Student: How does a binder grip a surface where acidic and amide side chains are mixed with patches of leucine and tyrosine? It has to cover the greasy parts without stranding the polar ones. Our target is a DUF930 domain-containing protein from Hyphomicrobiales, and the binder is a nanobody.

Target: MKYASCPFAAGFIYIIATTNVFAINALETQQLEQLDTQTRLEQRCDIEAMERLHKDTKWSPDKVLAYAYSDPKTGHHSIKAEGAAFRAKGKWYHLSYNCIAEDNHITIKSFDYKIGKLIPRKNWEKHYLVP

Starting nanobody: EVQLVESGGGLVQPGGSLRLSCAASGVDEGNYLIGWFRQAPGKGREFVATHYRAGRKQRTNYADSVKGRFTISRDNAGNSVYLQMNSLRAEDTAVYYCLFFDLGFTSRLGRYFYWGQGTQVTVSS

Predicted starting complex, target first:
């Protein structure tokens, strides 16, 4: 979170430009850096999804799966996961996200998501959604 | 708790073969990365091979130094992975470590990489 100092007299509102991305700690960074570059990007983006949903909502996901309903479209430093899913409190929900990272695949440049509907239990196994 | 059991190491002559095994127990998820790293005396730990499974996606990666000689494979019925090592060379001498990573890592959830204790591979005449 970044602050802009107010040069004004009392009564003015600071506009605080906050990032919509989560910074990970040194241990998480060290572990992700042991992964090949594509897997690192995929895992970092899934972490971002879990932490953003935890921050933005009452849900606290303990799993995100980008490769649930469709294969994400990937660039060198980006993932558009339109067929993703997340698990929270023992239930799975549809998820889509768009994730862009820096070249290191650790620092996230931007992250947007959309939460979808509850996924019926009968559909979990065929989409690799573990209970 | 996650436990990794390596086996299959030993002494072999150059040009020989060995097959390493790694079985993960205590894993509740069917989605993971598992694989092999190695560490020779006086050197850092080096990536060897990984198998990634996440939903619809499976991916296998090899270090350049072992491509064409080593083959990672897995037991489709279990959470085990194997490393077939052929045409072994003196420079393959190292302690080989199994790595397990439950996908969706975050320290908030208390998830980490897990390492086995290693199995020694020695290639000498």
């Amino acid at each position: 979170m970044k602050y802009a100092s107010c040069p004004f007299a009392a009564g003015f509102i600071y506009i605080i430009a906050t990032t919509n991305v989560f910074a990970i700690n040194a241990l998480e960074t060290q572990q992700l850096e042991q992964l090949d570059t594509q897997t690192r990007l995929e895992q970092r983006c899934d972490i971002e999804a879990m932490e953003r949903l935890h921050k933005d909502t009452k849900w606290s996901p303990d799993k995100v799966l980008a490769y649930a309903y469709s294969d994400p479209k990937t660039g060198h430093h980006s993932i558009k996961a339109e067929g993703a899913a997340f698990r929270a409190k023992g239930k799975w929900y549809h998820l889509s996200y768009n994730c862009i990272a820096e070249d290191n695949h650790i620092t996230i440049k931007s992250f947007d998501y959309k939460i979808g509907k509850l996924i019926p239990r009968k559909n979990w196994e065929k989409h690799y959604l573990v209970p | 708790e996650v436990q990794l059991v390596e086996s299959g190491g030993g002494l072999v002559q150059p040009g020989g073969s060995l097959r390493l095994s790694c079985a993960a127990s205590g894993v509740d998820e069917g989605n993971y990365l598992i694989g092999w790293f190695r560490q020779a005396p006086g050197k850092g730990r080096e990536f060897v091979a990984t198998h990634y499974r996440a939903g619809r996606k499976q991916r296998t990666n090899y270090a350049d130094s072992v491509k064409g000689r080593f083959t990672i494979s897995r037991d489709n019925a279990g959470n085990s992975v194997y490393l077939q090592m052929n045409s072994l060379r003196a420079e393959d001498t190292a302690v080989y470590y199994c790595l397990f990573f439950d996908l969706g890592f975050t320290s908030r959830l208390g998830r980490y990489f897990y390492w086995g204790q290693g199995t020694q591979v020695t290639v000498s005449s």

Tutor: That takes both shape and well-placed hydrogen bonds. All structures and outcomes here are computed, with none measured by experiment. Numbering runs sequentially along each chain, without an antibody scheme. Every swap is in the nanobody, and each variant is compared with the running best.

Student: What happens with Ala54 to Thr in CDR2 and Phe113 to Leu in CDR3?

Tutor: Predicted affinity is higher, so this becomes the running best. Thr54 rests against target Tyr67, which alanine only grazed. Leu113 trades target Leu35 for Gln34 and adds a backbone hydrogen bond to Gln31. Either closer fit could be responsible.

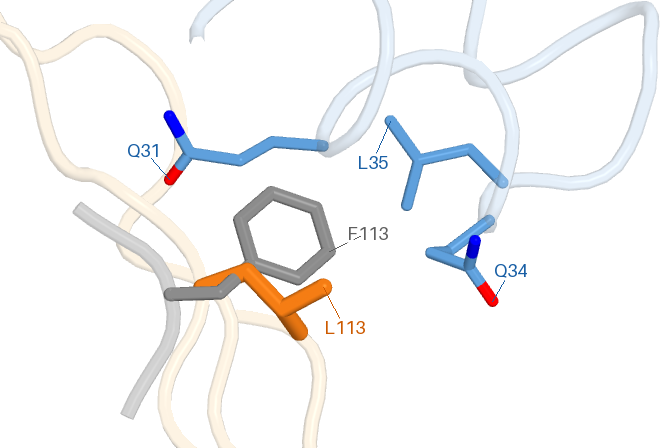
Phe113 to Leu beside target Gln31, Gln34 and Leu35, with the old side chain gray, the new one orange and target residues blue. Only one of the repeated predictions is pictured each time, with dashes for its possible hydrogen bonds; a bond that most other predictions lack is treated as absent in the text.

Student: And Leu33 to Asn in CDR1, with Arg53 to Lys and Gly55 to Val in CDR2?

Tutor: That ranks far worse. Polar Asn33 gives up the greasy contact with target Leu35, and Lys53 holds nothing steadily. Val55 reaches target Tyr128, but neighboring Arg56 loses its backbone bond to target Tyr67. Both losses may matter.

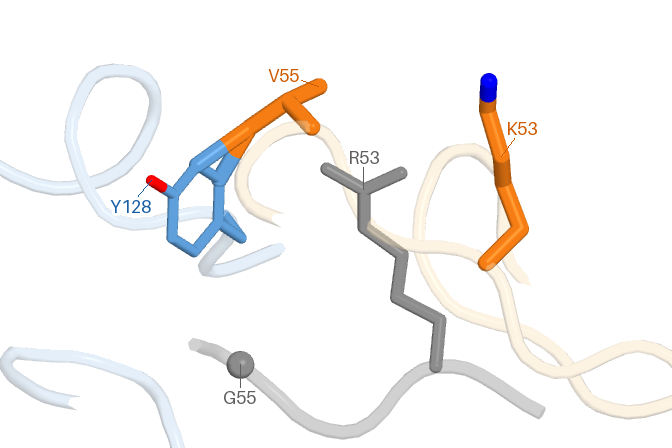
Gly55 to Val and Arg53 to Lys near target Tyr128, with the old binder laid onto the new pose.

Student: What about Thr54 to Leu, Arg56 to Tyr and Lys57 to Thr, all in CDR2?

Tutor: The calculation strongly disfavors them. Positions 54 and 57 still touch target Tyr67, but Tyr56 lacks arginine's salt bridge to target Asp71 and its contact with Tyr128. That makes position 56 the likeliest cause.

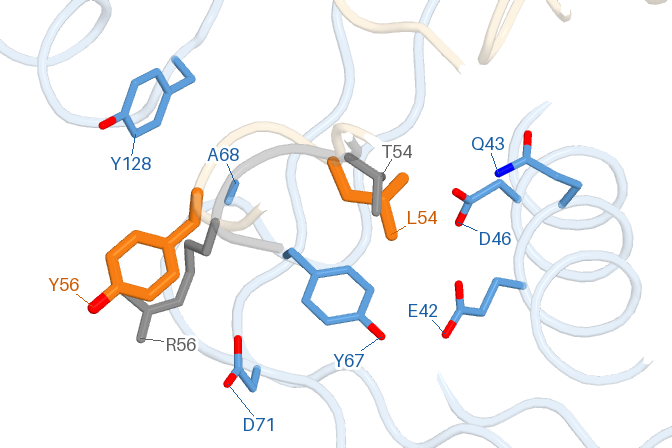
Arg56 to Tyr and Thr54 to Leu, with target residues including Tyr67, Asp71 and Tyr128.

Student: In CDR3, how do Asp102 to Gly, Phe105 to Leu and Tyr112 to Leu fare?

Tutor: They rank better and are carried forward. Position 102 hardly meets the target either way, while Leu105 settles against target Lys63. Leu112 keeps the backbone bond to target Gln31 but loses tyrosine's bond to Glu28, which the nanobody's Ser107 now engages. Smaller residues may let the loop seat better.

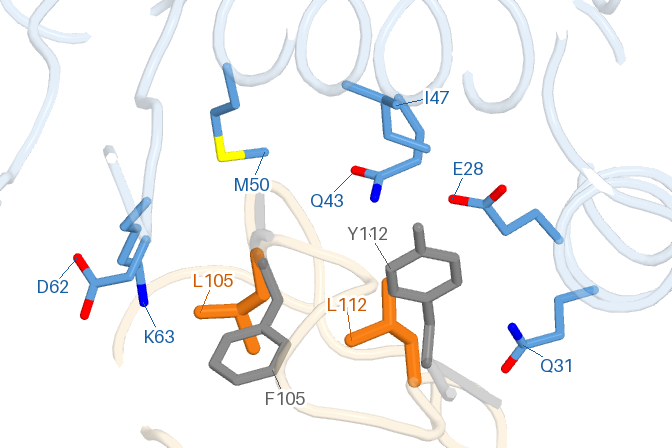
Tyr112 to Leu and Phe105 to Leu, with target residues including Glu28, Gln31 and Lys63.

Student: Suppose we make Arg59 to His in CDR2 and Gly104 to Arg in CDR3?

Tutor: Predicted affinity is much lower. His59 loses arginine's salt bridge to target Glu42 and hydrogen bond to Thr39. Arg104 loses glycine's backbone bonds to target Gln43 and Val64, and the pose shifts. With both sets of bonds gone, the blame cannot be divided.

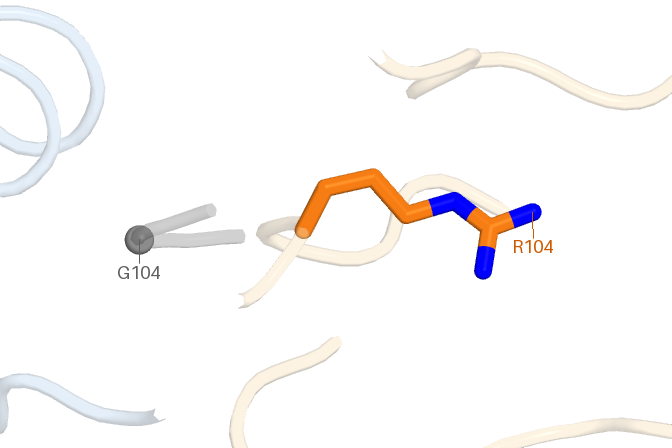
Gly104 to Arg, with the old binder laid onto the new pose and no target residue close enough to draw.

Student: What of Gly30 to Ile in CDR1, Tyr52 to Trp in CDR2 and Leu113 to Ile?

Tutor: They are predicted to be tolerated, ranking about the same, so the running best stays. Ile30 gains target Tyr128 and Val130. Trp52 exchanges a hydrogen bond to target Glu42 for contact with Tyr67, and Ile113 behaves like leucine. Gains and losses may cancel.

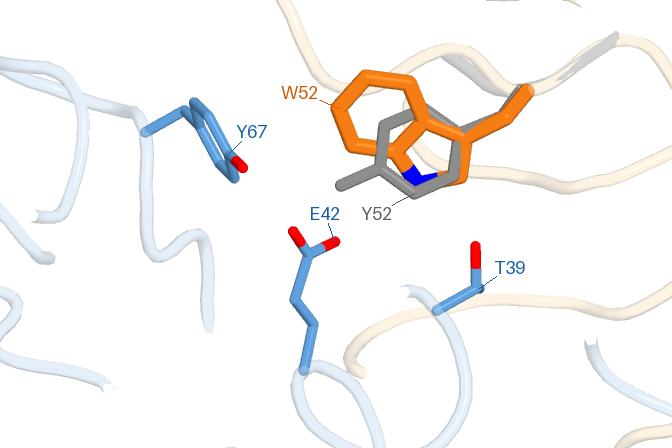
Tyr52 to Trp beside target Thr39, Glu42 and Tyr67.

Student: And Asn31 to Lys in CDR1, with Phe101 to Trp and Gly104 to Ser in CDR3?

Tutor: This variant ranks worse. Lys31 gains a salt bridge to target Asp46, and Trp101 covers target Gln31, Leu32 and Leu35 but leaves Gln43. Ser104 loses glycine's backbone bonds, which suggests that even a small side chain fits poorly there.

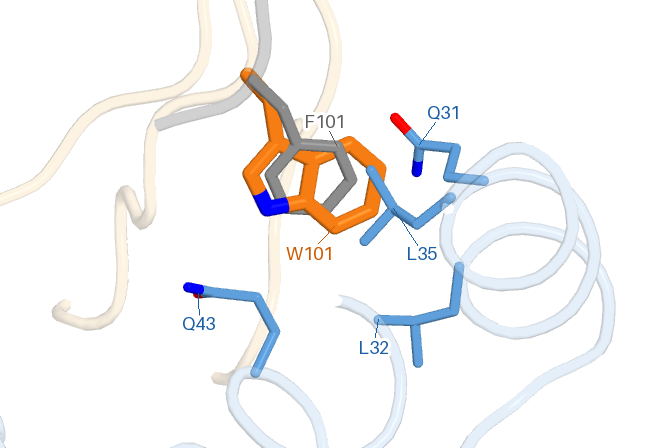
Phe101 to Trp among target Gln31, Leu32, Leu35 and Gln43.

Student: How about Gly30 to Ile with Leu33 to Phe and, in CDR3, Arg108 to Ser?

Tutor: Predicted affinity is lower. Ile30 makes its earlier contacts, and Phe33 keeps target Leu35 but loses Thr39. Serine is too short to replace arginine's salt bridge to target Glu51 and hydrogen bonds to Ser60 and Pro61, probably the larger cost.

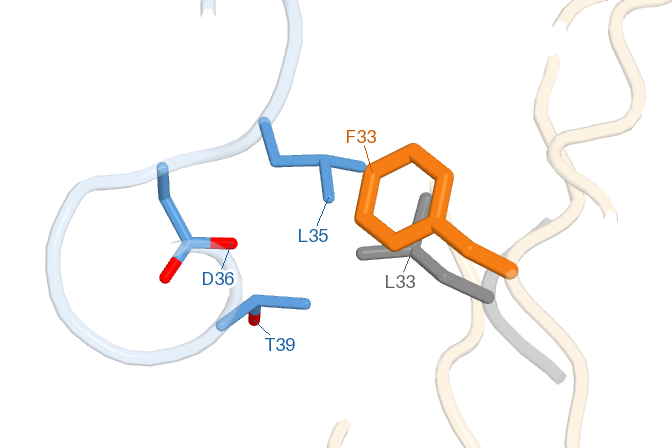
Leu33 to Phe beside target Leu35, Asp36 and Thr39.

Student: What do Thr54 to Ser and Arg56 to His do?

Tutor: The calculation favors them, giving a new running best. Ser54 still touches target Tyr67. His56 makes fewer contacts than arginine, yet hydrogen-bonds to target Asp71 and lies against Tyr128. Tyrosine kept neither, so holding these partners may matter more than a full positive charge.

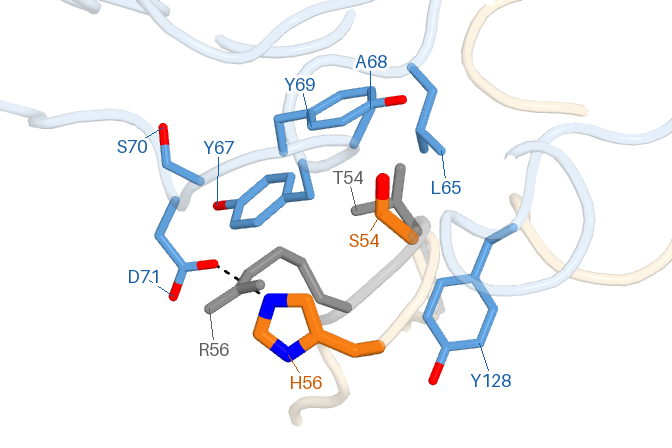
Arg56 to His and Thr54 to Ser, with target residues including Tyr67, Asp71 and Tyr128.

Student: And Leu33 to Ile with Gly55 to Asp?

Tutor: The pair is predicted to be damaging. Ile33, branched nearer the backbone, only brushes target Leu35 and Thr39, where leucine fitted closely. Asp55 finds no real partner, and the bond from His56 to target Asp71 disappears, perhaps because the added acid disturbs that loop.

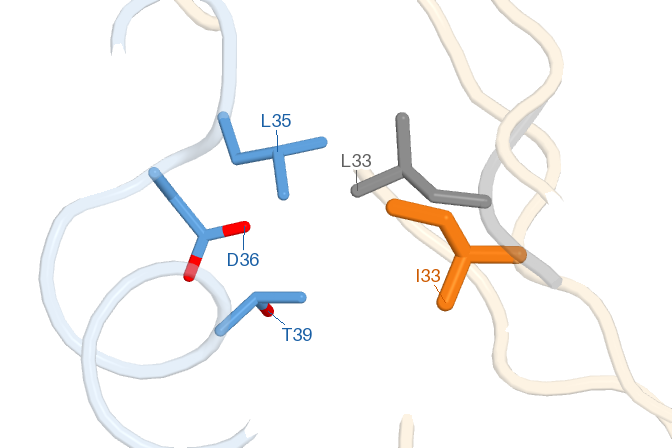
Leu33 to Ile beside target Leu35, Asp36 and Thr39.

Student: What about Tyr52 to Phe and Gly104 to Asn?

Tutor: They rank worse. Phe52 keeps target Thr39 but has no hydroxyl for Glu42, and Asn104 loses the backbone bonds to target Gln43 and Val64. Since the tolerated Trp52 variant also lacks that Glu42 bond, I suspect position 104 more.

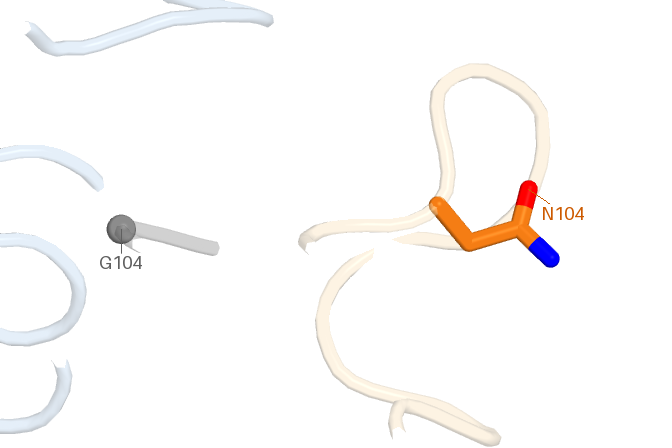
Gly104 to Asn, with the old binder laid onto the new pose and no target residue near enough to show.

Student: Consider Glu29 to Asp and Gly30 to Arg in CDR1, with Thr106 to Pro in CDR3.

Tutor: Predicted affinity is higher, and all three are kept. Asp29 forms a salt bridge with target Lys63 and touches Val130, which glutamate merely skimmed. Arg30 has no lasting contact. Pro106 meets target Met50 and Asp62 as threonine did and may stiffen the loop, though no swap is isolated.

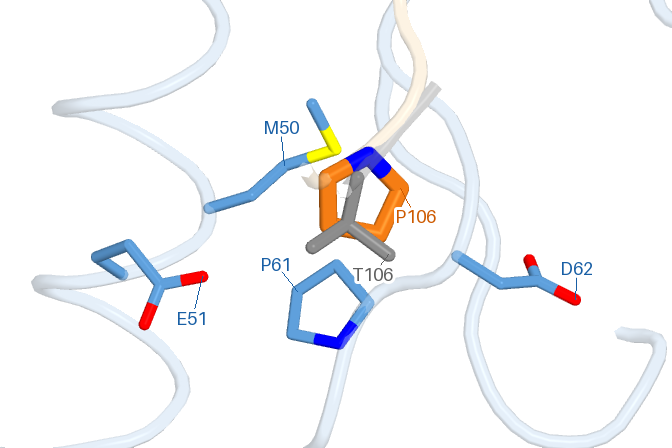
Thr106 to Pro beside target Met50, Glu51, Pro61 and Asp62.

Student: How do Phe101 to His and Pro106 to Tyr compare?

Tutor: They rank far worse. His101 gains a hydrogen bond to target Gln43 but leaves Gln31 and Leu32, while Tyr106 keeps target Met50 and loses Asp62. A polar ring may suit the leucine patch poorly, and tyrosine may be too bulky at 106.

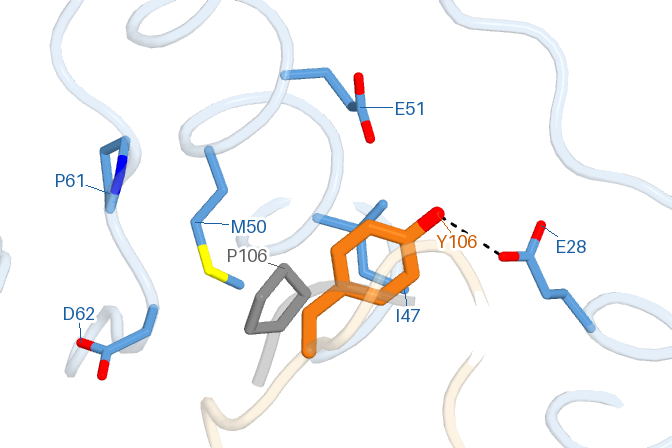
Pro106 to Tyr, with target residues including Met50, Glu51 and Asp62.

Student: What about Arg53 to Pro, Gly55 to Pro and Ser107 to Ala?

Tutor: The calculation disfavors this variant. Both prolines gain contact with target Tyr67 and Tyr128, but His56 loses target Asp71 and Tyr128. Ala107 still touches target Glu28 without serine's hydrogen bond. The new packing apparently fails to repay those losses.

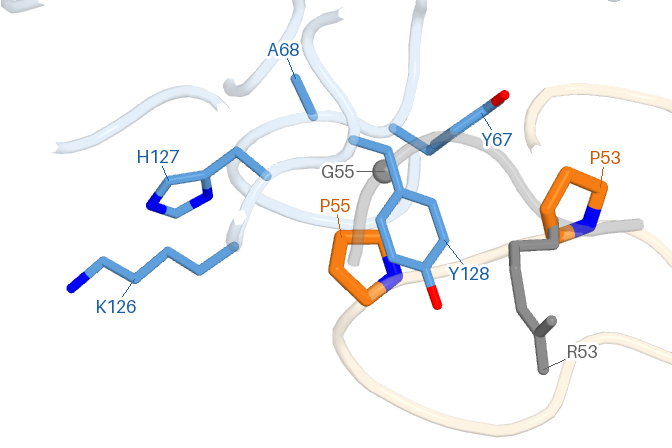
Gly55 to Pro and Arg53 to Pro near target Tyr67, His127 and Tyr128, with the old binder laid onto the new pose.

Student: And Tyr52 to Leu, Arg53 to Pro and Phe101 to Val?

Tutor: Predicted affinity is far lower. Leu52 abandons target Thr39 and Glu42 for Tyr67, Pro53 has no stable partner, and Val101 retains only target Gln43. The pose shifts, plausibly because smaller side chains cannot fill the space of the two rings.

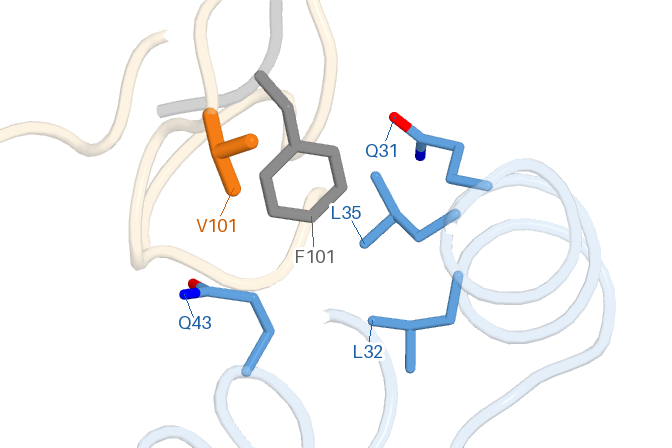
Phe101 to Val among target Gln31, Leu32, Leu35 and Gln43.

Student: What if we make just Arg53 to Pro and Gly55 to Pro?

Tutor: That ranks worse. Pro53 meets target Tyr128, and Pro55 meets target Tyr67, His127 and Tyr128, but His56 again loses its partners. So the prolines are disfavored even with Ser107 intact, perhaps because they constrain CDR2 into a less suitable shape.

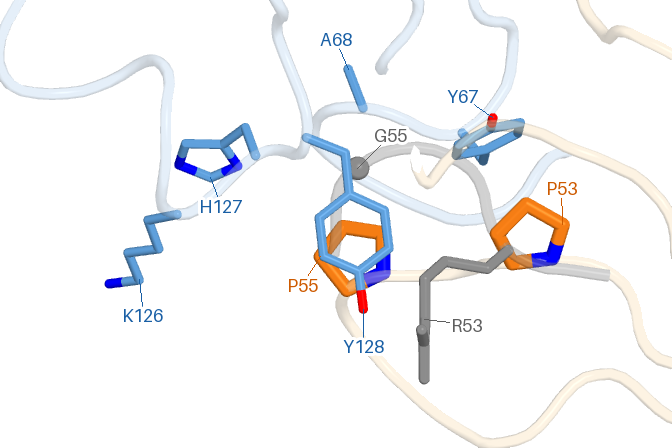
Gly55 to Pro and Arg53 to Pro beside target Tyr67, His127 and Tyr128, with the old binder overlaid on the new pose.

Student: How about Gly55 to Pro with Leu105 to Tyr and Leu113 to Val?

Tutor: These are predicted to be damaging. Tyr105 reaches target Lys63, which leucine now only grazes, and Val113 keeps leucine's contacts. Pro55 gains the same partners as before while His56 loses its own, suggesting that this proline is enough to displace the histidine.

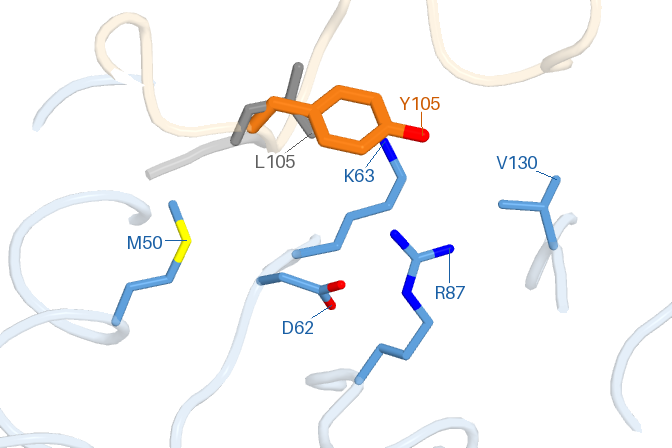
Leu105 to Tyr, with target residues including Met50, Asp62 and Lys63.

Student: And Leu33 to Ala with Arg53 to Pro and Gly55 to Pro?

Tutor: The variant ranks worse. Short Ala33 loses target Leu35 and scarcely reaches Thr39, while the prolines again gain target tyrosine contacts as His56 lets go. They rank worse without Ala33 too, so its own cost is unclear.

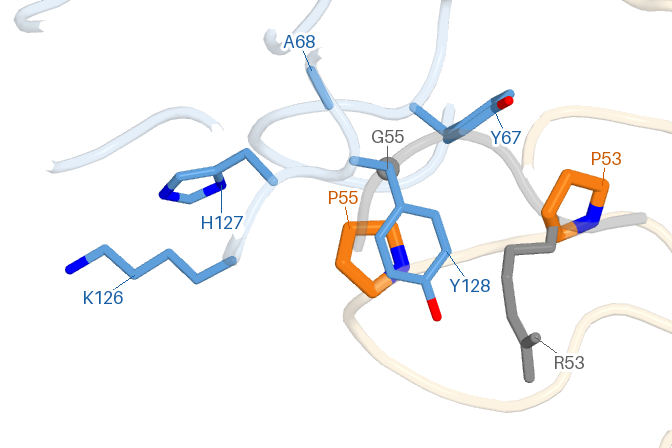
Gly55 to Pro and Arg53 to Pro by target Tyr67, His127 and Tyr128, with the old binder placed on the new pose.

Student: Which design comes out best overall?

Tutor: The one that introduces Asp29, Arg30 and Pro106, while inheriting Ser54, His56, Gly102, Leu105, Leu112 and Leu113. It ranks far better than the start, and its interface is predicted with confidence.

Best design: EVQLVESGGGLVQPGGSLRLSCAASGVDDRNYLIGWFRQAPGKGREFVATHYRSGHKQRTNYADSVKGRFTISRDNAGNSVYLQMNSLRAEDTAVYYCLFFGLGLPSRLGRLLYWGQGTQVTVSS

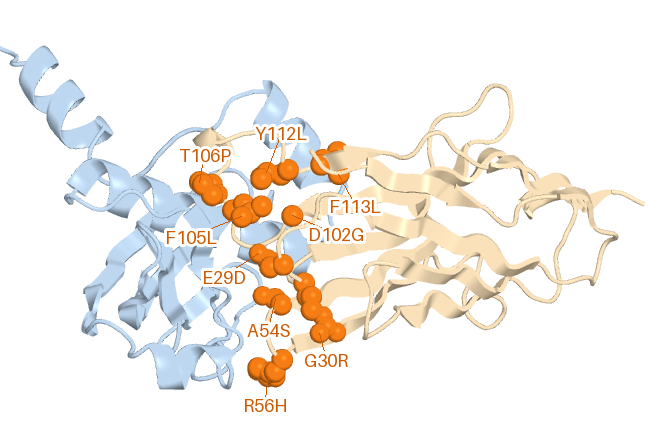
The whole final complex, with the target pale blue, the binder pale orange and side chains that differ from the start as orange spheres.

Student: So what does this target want from a binder?

Tutor: The predictions favor nonpolar cover for the target's helical patch around Gln31, Leu32 and Leu35, supplied by the nanobody's Phe101, Leu33 and Leu113. They favor polar partners for the target's charges: Arg59 and Tyr52 for Glu42, Arg108 for Glu51, Ser107 for Glu28, His56 for Asp71, and Asp29 for Lys63. In CDR3, they favor glycine at 104, whose backbone bonds to target Gln43 and Val64, and a compact residue at 106.

They disfavor variants that add a side chain at 104, replace Gly55 or Leu33, shorten Arg59 or Arg108, or make position 101 small or polar. Since the swaps come in groups, these individual preferences are inferences. Above all, the predictions suggest avoiding extra packing that costs the hydrogen bonds and salt bridges holding the loops in place.